The target is a DUF3368 domain-containing protein from Cyanophyceae, the cyanobacteria, and the sequence used here may be just one domain of it.

Target sequence: MIVVSDTSPINYLLLIGQIDLLPQLFQQIIIPDVVRDEMLDSLAPPALRQWIVNPPSWLAVRAVSVTDATLNSLDPGEQAAITLAQTLPADLLIIDERLGRNVASDRGIPIIGTLGILDDAASQGLIELADAITRLQKTNFRVSRRIIQKLLEDREKF

The binding site spans several helices and loops, mixing charged side chains with nonpolar ones. Facing it is a 64-residue minibinder, which makes contact mainly through its second and fourth helices.

Starting binder: SVVDRIVKRVLESEDDSDDQLDWIFREIKKEKMTKEQIIELAKLLPIEGGYFGFYLKLKHYANQ

Modelled complex:
């Protein structure tokens, strides 16, 4: 399974202490060199910078040349992640932001976001979904309360 | 300042992150913010680290 990630999902998983879900679910994650460089930015969260300076063995970095002008509305990390996912091709792209998700989906790239990762991990018994969502809600990660409530209610029934 | 107002509103908001970002871009256009103001905004938002995605998008926008 070939899985590419953008910066944001890695950032949020680190912020909530759940970065190890990635190798548990996917074994290996590939990021573009541009995405690695975003994590090294002087204004990147210290935890994110420290993590990428000493990367885990399950993280691979690939150089990406973005030549597709139709991606210009997206930030460079999203442009590179979508380009890489198309080029490999990837089985899955991890991406949170609405415009990037829509562009990837329109191109037939299978996508998942941070909430989807937490839901999948909970369904496999790796985490308690309510605890992970509580941690996520303490960050600036915002998704409609209806969506969060539905995820929590659906799992409690089963 | 316009920048301070936007930062305060974003930090106080419970809106969906995508809706917050859309609102920020509408304010940038409405207020005719300069490149320097947009970069200032971008740098102030990641103080706690959670707004790093907004920083990346604003930085990209300002540098076009």
């Amino acid at each position: 399974m070939i899985v590419v990630s953008d910066t944001s999902p890695i950032n949020y998983l680190l912020l909530i202490g759940q970065i190890d879900l990635l190798p548990q679910l996917f074994q290996q994650i590939i990021i573009p060199d541009v995405v690695r460089d975003e994590m090294l930015d002087s204004l990147a969260p210290p935890a994110l910078r420290q993590w990428i300076v000493n990367p885990p063995s399950w993280l691979a970095v690939r150089a990406v040349s973005v030549t597709d002008a139709t991606l210009n509305s997206l930030d460079p990390g999203e442009q590179a992640a979508i380009t890489l996912a198309q080029t490999l091709p990837a089985d899955l792209l991890i991406i949170d932001e609405r415009l990037g998700r829509n562009v990837a989906s329109d191109r037939g790239i299978p996508i998942i976001g941070t909430l989807g990762i937490l839901d999948d991990a909970a369904s496999q018994g790796l985490i308690e979904l309510a605890d992970a969502i509580t941690r996520l809600q303490k960050t600036n990660f915002r998704v409609s309360r209806r969506i969060i409530q539905k995820l929590l209610e659906d799992r409690e029934k089963f | 300042s316009v920048v301070d107002r936007i930062v305060k509103r974003v930090l106080e908001s419970e809106d969906d992150s995508d809706d917050q970002l859309d609102w920020i871009f509408r304010e940038i256009k409405k207020e005719k913010m300069t490149k320097e103001q947009i970069i200032e905004l971008a740098k102030l938002l990641p103080i706690e680290g959670g707004y790093f995605g907004f920083y990346l998008k604003l930085k990209h926008y300002a540098n076009q």

All structures and binding effects here are computed rather than measured, so they may be mistaken. Each candidate carries one or two replacements in the binder and is compared with the parent sequence, the best design up to that point.

What happens with asparagine in place of Ser17, in the binder's second helix?

Result: Predicted affinity rises, and Asn17 joins the parent sequence. Serine already hydrogen-bonds to the target's backbone at Asn140 and Arg142. Asparagine keeps those bonds and also rests against the target's Phe141 and Arg142, so its larger polar side chain probably fits this loop more closely.

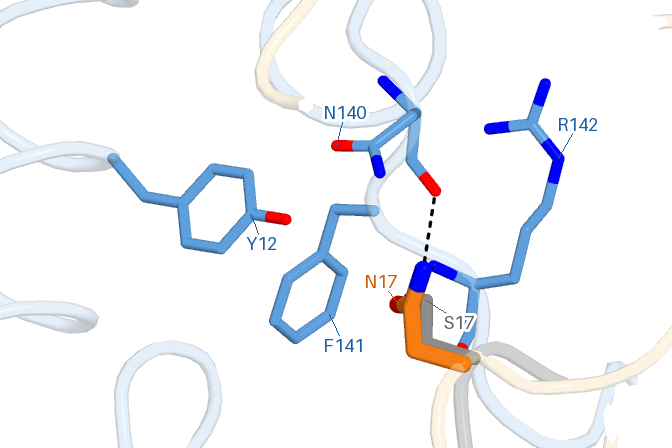
Asparagine in place of Ser17 near the target's Asn140, Phe141 and Arg142, with the old side chain gray, the new one orange and target residues blue. Here and below, any dashes link polar atoms that lie close in one sampled model; the discussion ignores those that don't recur across predictions.

How does the binder fare with aspartate in place of Ser13 and tryptophan in place of Gln20?

Result: The pair is predicted to be severely damaging and is dropped. Both original residues, one in a loop and one in the second helix, only graze the target's Arg142. The candidate cannot be placed reliably on the target, and such faint contacts do not explain why.

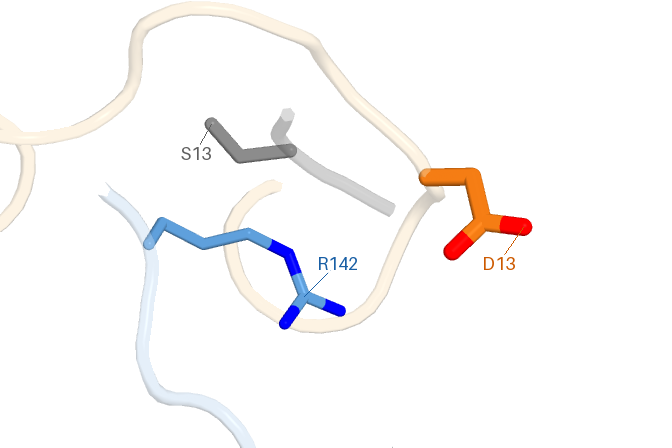
Aspartate in place of Ser13 near the target's Arg142, with the candidate overlaid on the earlier pose.

What about lysine in place of Gln20, together with tyrosine in place of Phe54 in the fourth helix?

Result: This combination is predicted to be advantageous, and both replacements are kept. Each new residue merely brushes the target's Asn140. Elsewhere, the binder's Asn17 trades some backbone bonds for hydrogen bonds to the target's Tyr12 and Asn140, while binder Gly50 regains a bond to Asn140. The benefit may be indirect and cannot be assigned to either replacement.

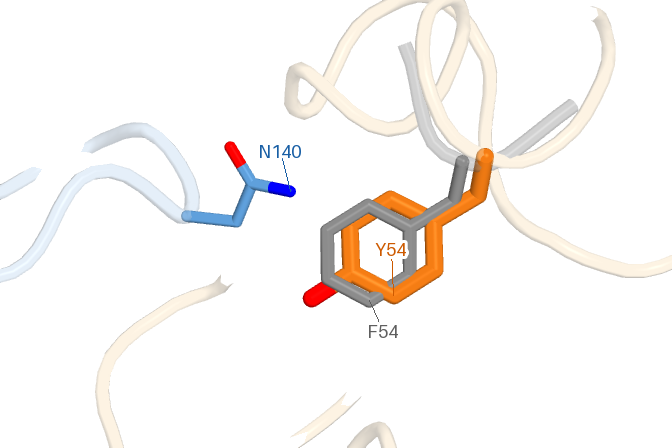
Tyrosine in place of Phe54, beside the target's Asn140.

What does leucine do in place of Phe52, in the fourth helix?

Result: Predicted affinity falls sharply, so Phe52 stays. Its ring nestles among the target's Glu38, Asp41, Ala44, Pro45 and Leu48, whereas the leucine candidate finds no dependable binding position. Leucine is hydrophobic too, but this parent sequence appears to rely on the ring's greater reach.

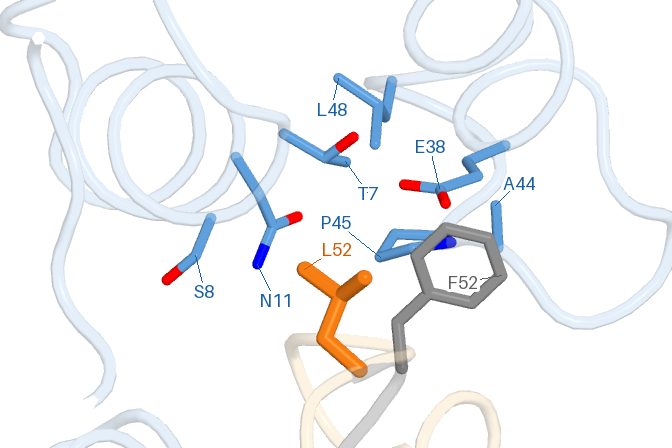
Leucine in place of Phe52, among target residues including Glu38, Ala44, Pro45 and Leu48.

How do histidine in place of Tyr54 and arginine in place of Lys57 affect the same helix?

Result: A large fall in predicted affinity rules the pair out. Position 54 stays at the fringe of the target's Asn140. Lys57 forms salt bridges with the target's Asp75 and Glu97, but arginine retains only the Glu97 bridge. The same charge in a different shape may fit less well, though the histidine could also be responsible.

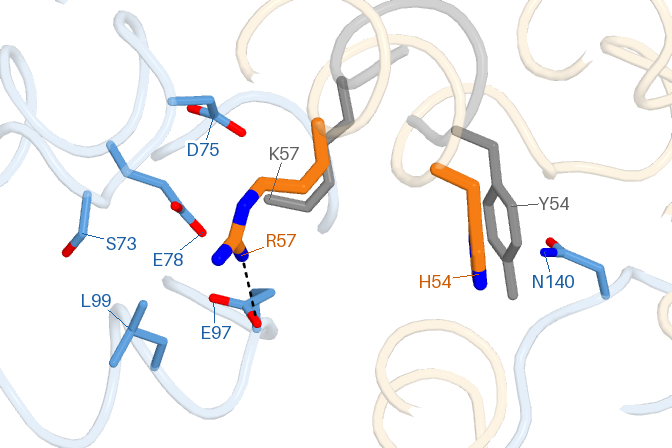
Arginine in place of Lys57 and histidine in place of Tyr54, with the target's Asp75, Glu78, Glu97 and Asn140.

What follows from proline in place of Glu48, in the third helix?

Result: The replacement is predicted to be very damaging and is discarded. Glutamate lightly touches the target's Leu15, Pro45 and Pro46, and proline only Leu15, a difference too small to explain much. Proline restricts the backbone and lacks an amide hydrogen, so it may disturb the binder's own helix.

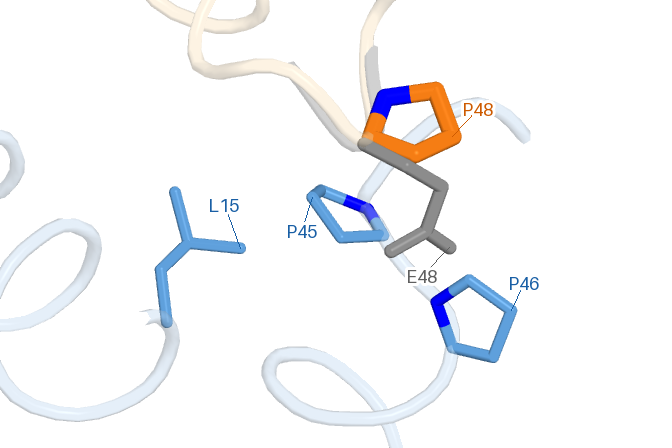
Proline in place of Glu48, near the target's Leu15, Pro45 and Pro46.

What is the effect of tyrosine in place of Lys43 in the third helix, with phenylalanine in place of Tyr55 in the fourth?

Result: Predicted affinity falls steeply, and neither is adopted. Both new rings lie against the target's Leu43, as the old side chains do. Phenylalanine lacks tyrosine's hydroxyl and so loses the hydrogen bond to the target's Asp41, but that alone need not account for the outcome.

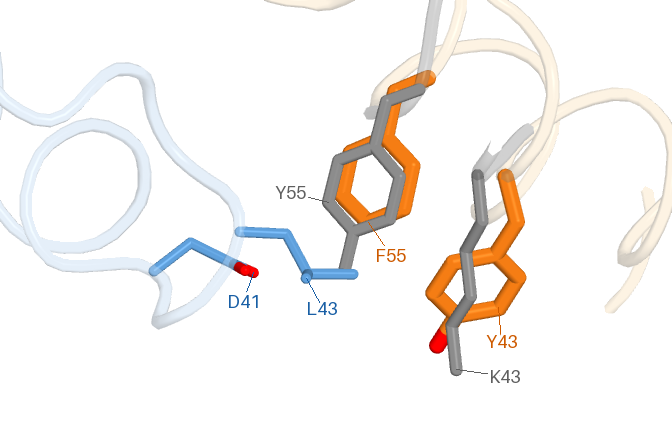
Phenylalanine in place of Tyr55 and tyrosine in place of Lys43, beside the target's Asp41 and Leu43.

How does the fourth helix respond to lysine in place of Phe52 and serine in place of Lys59?

Result: Together they are predicted to be highly damaging, leaving the parent sequence unchanged. No trustworthy complex emerges. Plausibly, a charged lysine suits the largely nonpolar pocket around the target's Ala44, Pro45 and Leu48 poorly, while serine cannot reproduce Lys59's salt bridge to the target's Asp41.

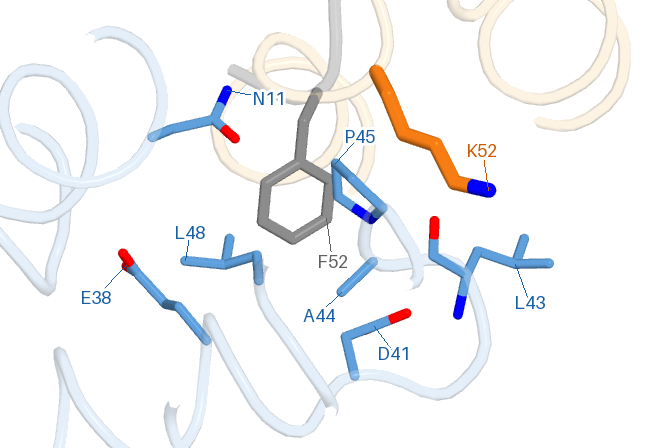
Lysine in place of Phe52, overlaid on the earlier pose near the target's Glu38, Ala44, Pro45 and Leu48.

And arginine in place of Leu56, also in the fourth helix?

Result: Predicted affinity falls a long way, so leucine remains. Leu56 leans on the target's Glu38. Arginine keeps that contact, reaches the target's Thr7 and forms salt bridges with Glu38 and Asp75, so the contacts do not explain the loss. Burying a bulky, charged group may cost more than the bridges repay.

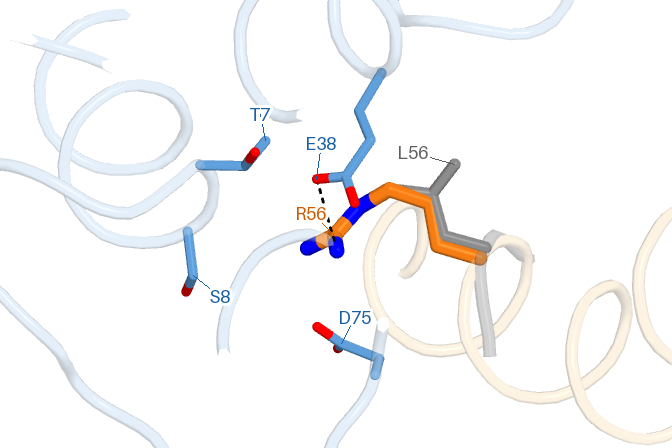
Arginine in place of Leu56, with the target's Thr7, Ser8, Glu38 and Asp75.

What comes of leucine in place of Phe52 combined with arginine in place of Tyr55?

Result: This candidate is predicted to be strongly damaging and is set aside. Leucine reaches only Ala44 and Pro45 in the target's pocket. Arginine hydrogen-bonds to the backbone of the target's Leu43 but gives up tyrosine's contacts with Asp41. Since Leu52 alone is already costly in this parent sequence, arginine's share is unknown.

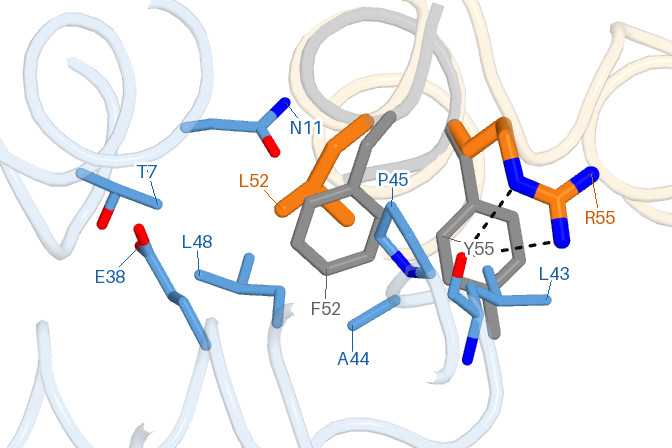
Leucine in place of Phe52 and arginine in place of Tyr55, near the target's Leu43, Ala44 and Pro45.

What happens with valine in place of Pro46 in the third helix, plus aspartate in place of Gly50 in the following loop?

Result: Predicted affinity rises, and both enter the parent sequence. Pro46 has no lasting contact with the target, whereas valine settles against its hydrophobic Leu43. Asp50 keeps glycine's backbone hydrogen bond to the target's Asn140 but loses the one to Tyr12, and binder Asn17 returns to its earlier backbone bonds. Added nonpolar contact and a steadier helix are plausible reasons, although neither replacement is tested alone.

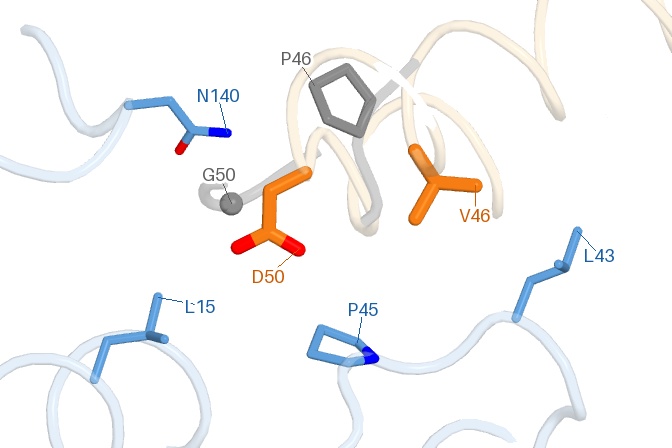
Aspartate in place of Gly50 and valine in place of Pro46 near the target's Leu43, Pro45 and Asn140, with the old binder overlaid on the new pose.

How about glutamate in place of Asp22, in the second helix, with tyrosine in place of Lys43?

Result: The pair is predicted to be tolerated, but without a gain it is not kept. Glutamate preserves the salt bridge to the target's Arg98, and tyrosine still covers the target's Leu43. Binder Tyr55 loses its hydrogen bond to the target's Asp41, which suggests that this bond is dispensable here.

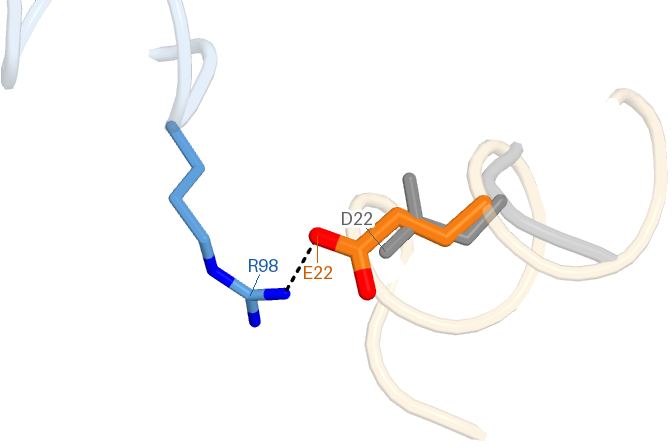
Glutamate in place of Asp22, beside the target's Arg98.

What do glutamate in place of the loop residue Asp16 and tyrosine in place of Phe52 bring?

Result: Predicted affinity holds about level, and the parent sequence stands. Glu16 maintains the bridge to the target's Arg98 and extends to Val143 and Ser144. Tyr52 hydrogen-bonds to the backbone of the target's Glu38 but loses touch with Thr7, Asp41 and Leu48. Gains and losses may cancel.

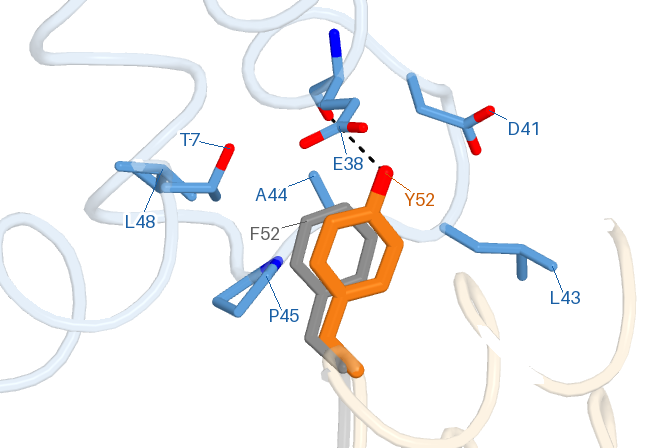
Tyrosine in place of Phe52, among target residues including Glu38, Leu43, Ala44 and Pro45.

What if leucine goes in place of Phe52 and another leucine in place of Lys57?

Result: The combination is predicted to be tolerated, though it is not carried forward. Leu52 again reaches only the target's Ala44 and Pro45, and Leu57 touches Asp75 without lysine's salt bridges. New hydrogen bonds, from binder His60 to target Gln79 and binder Gln64 to target Asn72, may compensate. The parent sequence has also changed since the earlier Leu52 candidates, so the ring's importance seems to depend on context.

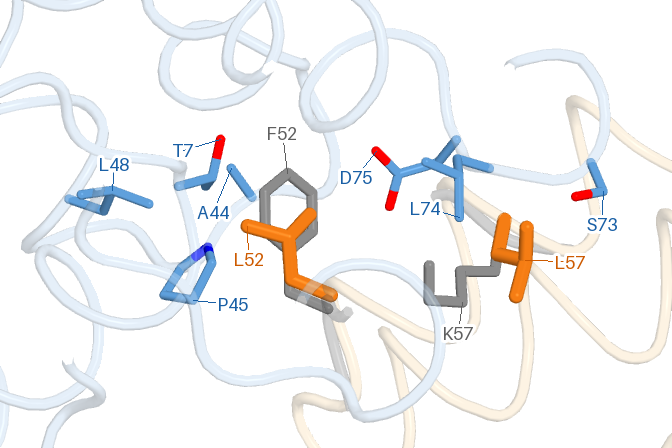
Leucines in place of Phe52 and Lys57, with the target's Ala44, Pro45 and Asp75.

What is the effect of glutamate in place of Asp15, in the loop before the second helix?

Result: Predicted affinity is essentially unchanged, and Asp15 stays. Either acid only skims the target's Arg142, so a slightly longer side chain probably has little to act on.

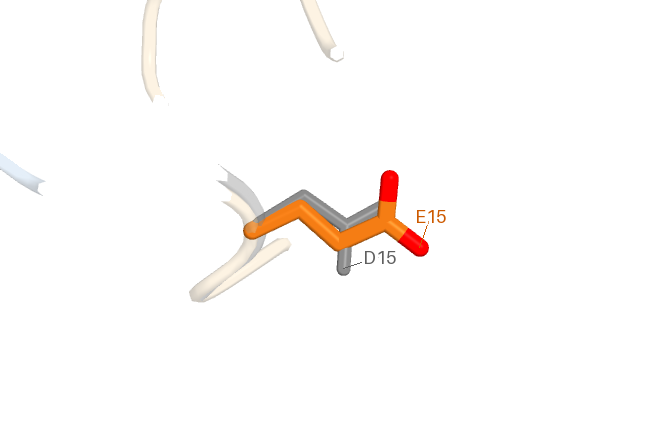
Glutamate in place of Asp15, with no target residue close enough to be drawn.

How does the binder take aspartate in place of Asn17 and asparagine in place of Tyr55?

Result: Predicted affinity falls heavily, and both are discarded. Asp17 holds on to the target's Arg142 but loses Asn140 and Phe141, perhaps because a carboxylate cannot donate hydrogen bonds as an amide does. The small Asn55 loses the target's Asp41 and scarcely reaches Leu43. Binder Asp16 also loses its bridge to the target's Arg98, so the blame cannot be divided.

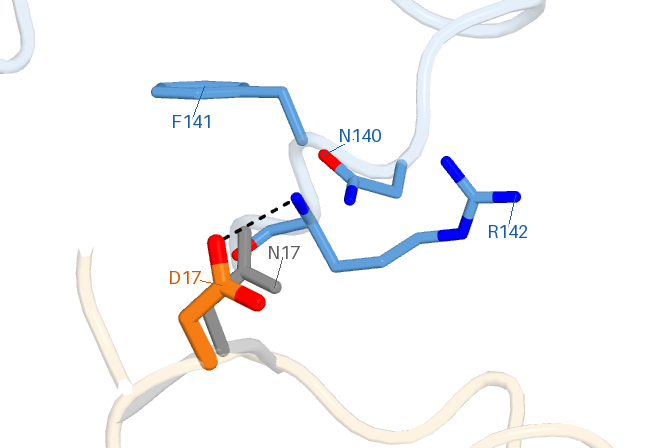
Aspartate in place of Asn17, beside the target's Asn140, Phe141 and Arg142.

What does tryptophan do in place of Ile47, in the third helix?

Result: It is predicted to be tolerated, with no advantage, so Ile47 remains. Both side chains sit against the target's Leu43. This spot appears to accept a larger hydrophobic group without rewarding it.

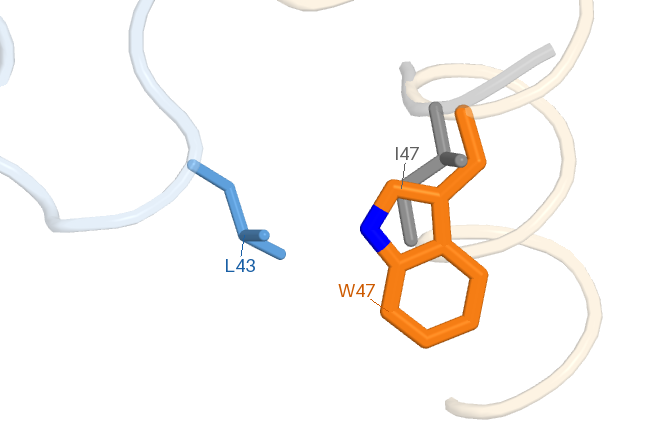
Tryptophan in place of Ile47, next to the target's Leu43.

What about leucine in place of the loop residue Glu14, with tyrosine in place of Asn17?

Result: Predicted affinity falls, and the parent sequence is retained. Uncharged leucine forfeits glutamate's salt bridge to the target's Arg142. Tyr17 keeps the contact with the target's Phe141 and the backbone pairing with Arg142, but loses asparagine's side-chain hydrogen bonds. Either loss of polar contact could contribute.

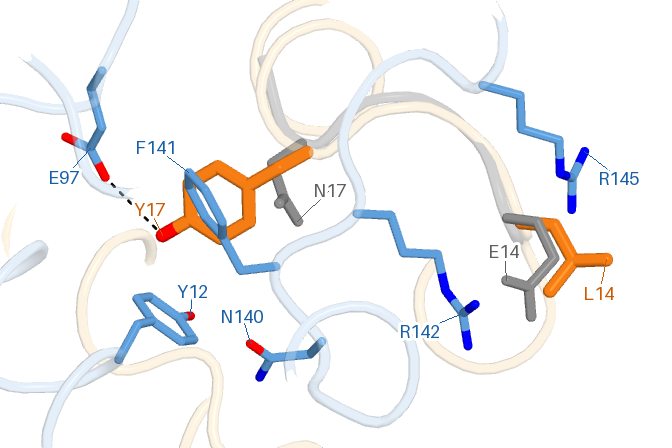
Tyrosine in place of Asn17 and leucine in place of Glu14, near the target's Asn140, Phe141 and Arg142.

How do lysine in place of Asp16 and tyrosine in place of Leu56 fare?

Result: They are predicted to be severely damaging and are not kept. The candidate's position on the target is uncertain. Lysine puts a positive charge where aspartate pairs with the target's Arg98, and tyrosine adds bulk beside the target's Glu38, so repulsion, crowding or both may be at work.

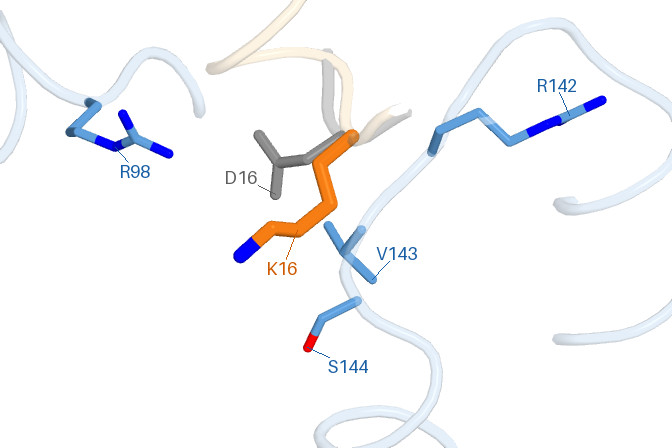
Lysine in place of Asp16, overlaid on the earlier pose near the target's Arg98, Arg142, Val143 and Ser144.

The best design overall carries Asn17, Lys20, Val46, Asp50 and Tyr54. Its predicted affinity is far above that of the starting binder, and its interface is modelled with confidence.

Final binder: SVVDRIVKRVLESEDDNDDKLDWIFREIKKEKMTKEQIIELAKLLVIEGDYFGYYLKLKHYANQ

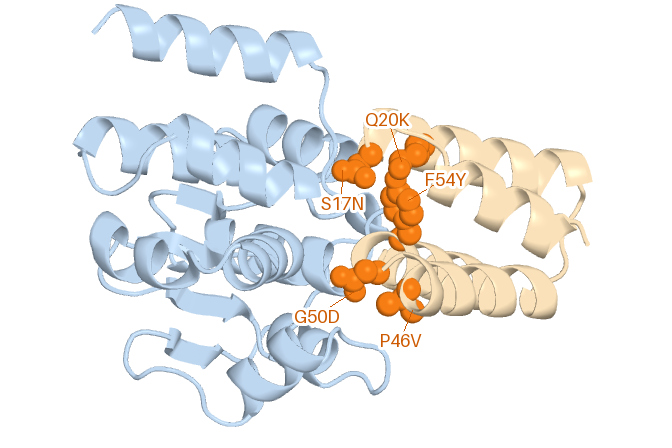
The final complex, with the target pale blue, the binder pale orange and side chains that differ from the start shown as orange spheres.

Against this target, the predictions favor acidic residues facing its arginines: binder positions 16, 19 and 22 toward Arg98, and position 14 toward Arg142. Glutamate can stand in for aspartate at 16 or 22 in the pairs tested. At binder position 17 they favor asparagine, whose compact amide bonds to the backbone of the target's Asn140 to Arg142 loop.

Around the target's Leu43 and the neighboring pocket, they favor nonpolar contact from binder Val46 and Ile47, with aromatic rings at 52 and 55. Phe52 is the safest choice, as leucine is tolerated there in only one setting, and every candidate replacing Tyr55 fares much worse, though always alongside another replacement. Binder Leu56 suits the space by the target's Glu38, while Lys57 and Lys59 complement the target's acids, even if Lys57 is not indispensable.

The predictions argue against proline at binder position 48 and arginine at 56. Less firmly, since these come in pairs, they discourage lysine at 16 or 52 and tyrosine at 56. Extra salt bridges or extra bulk alone do not ensure higher predicted affinity.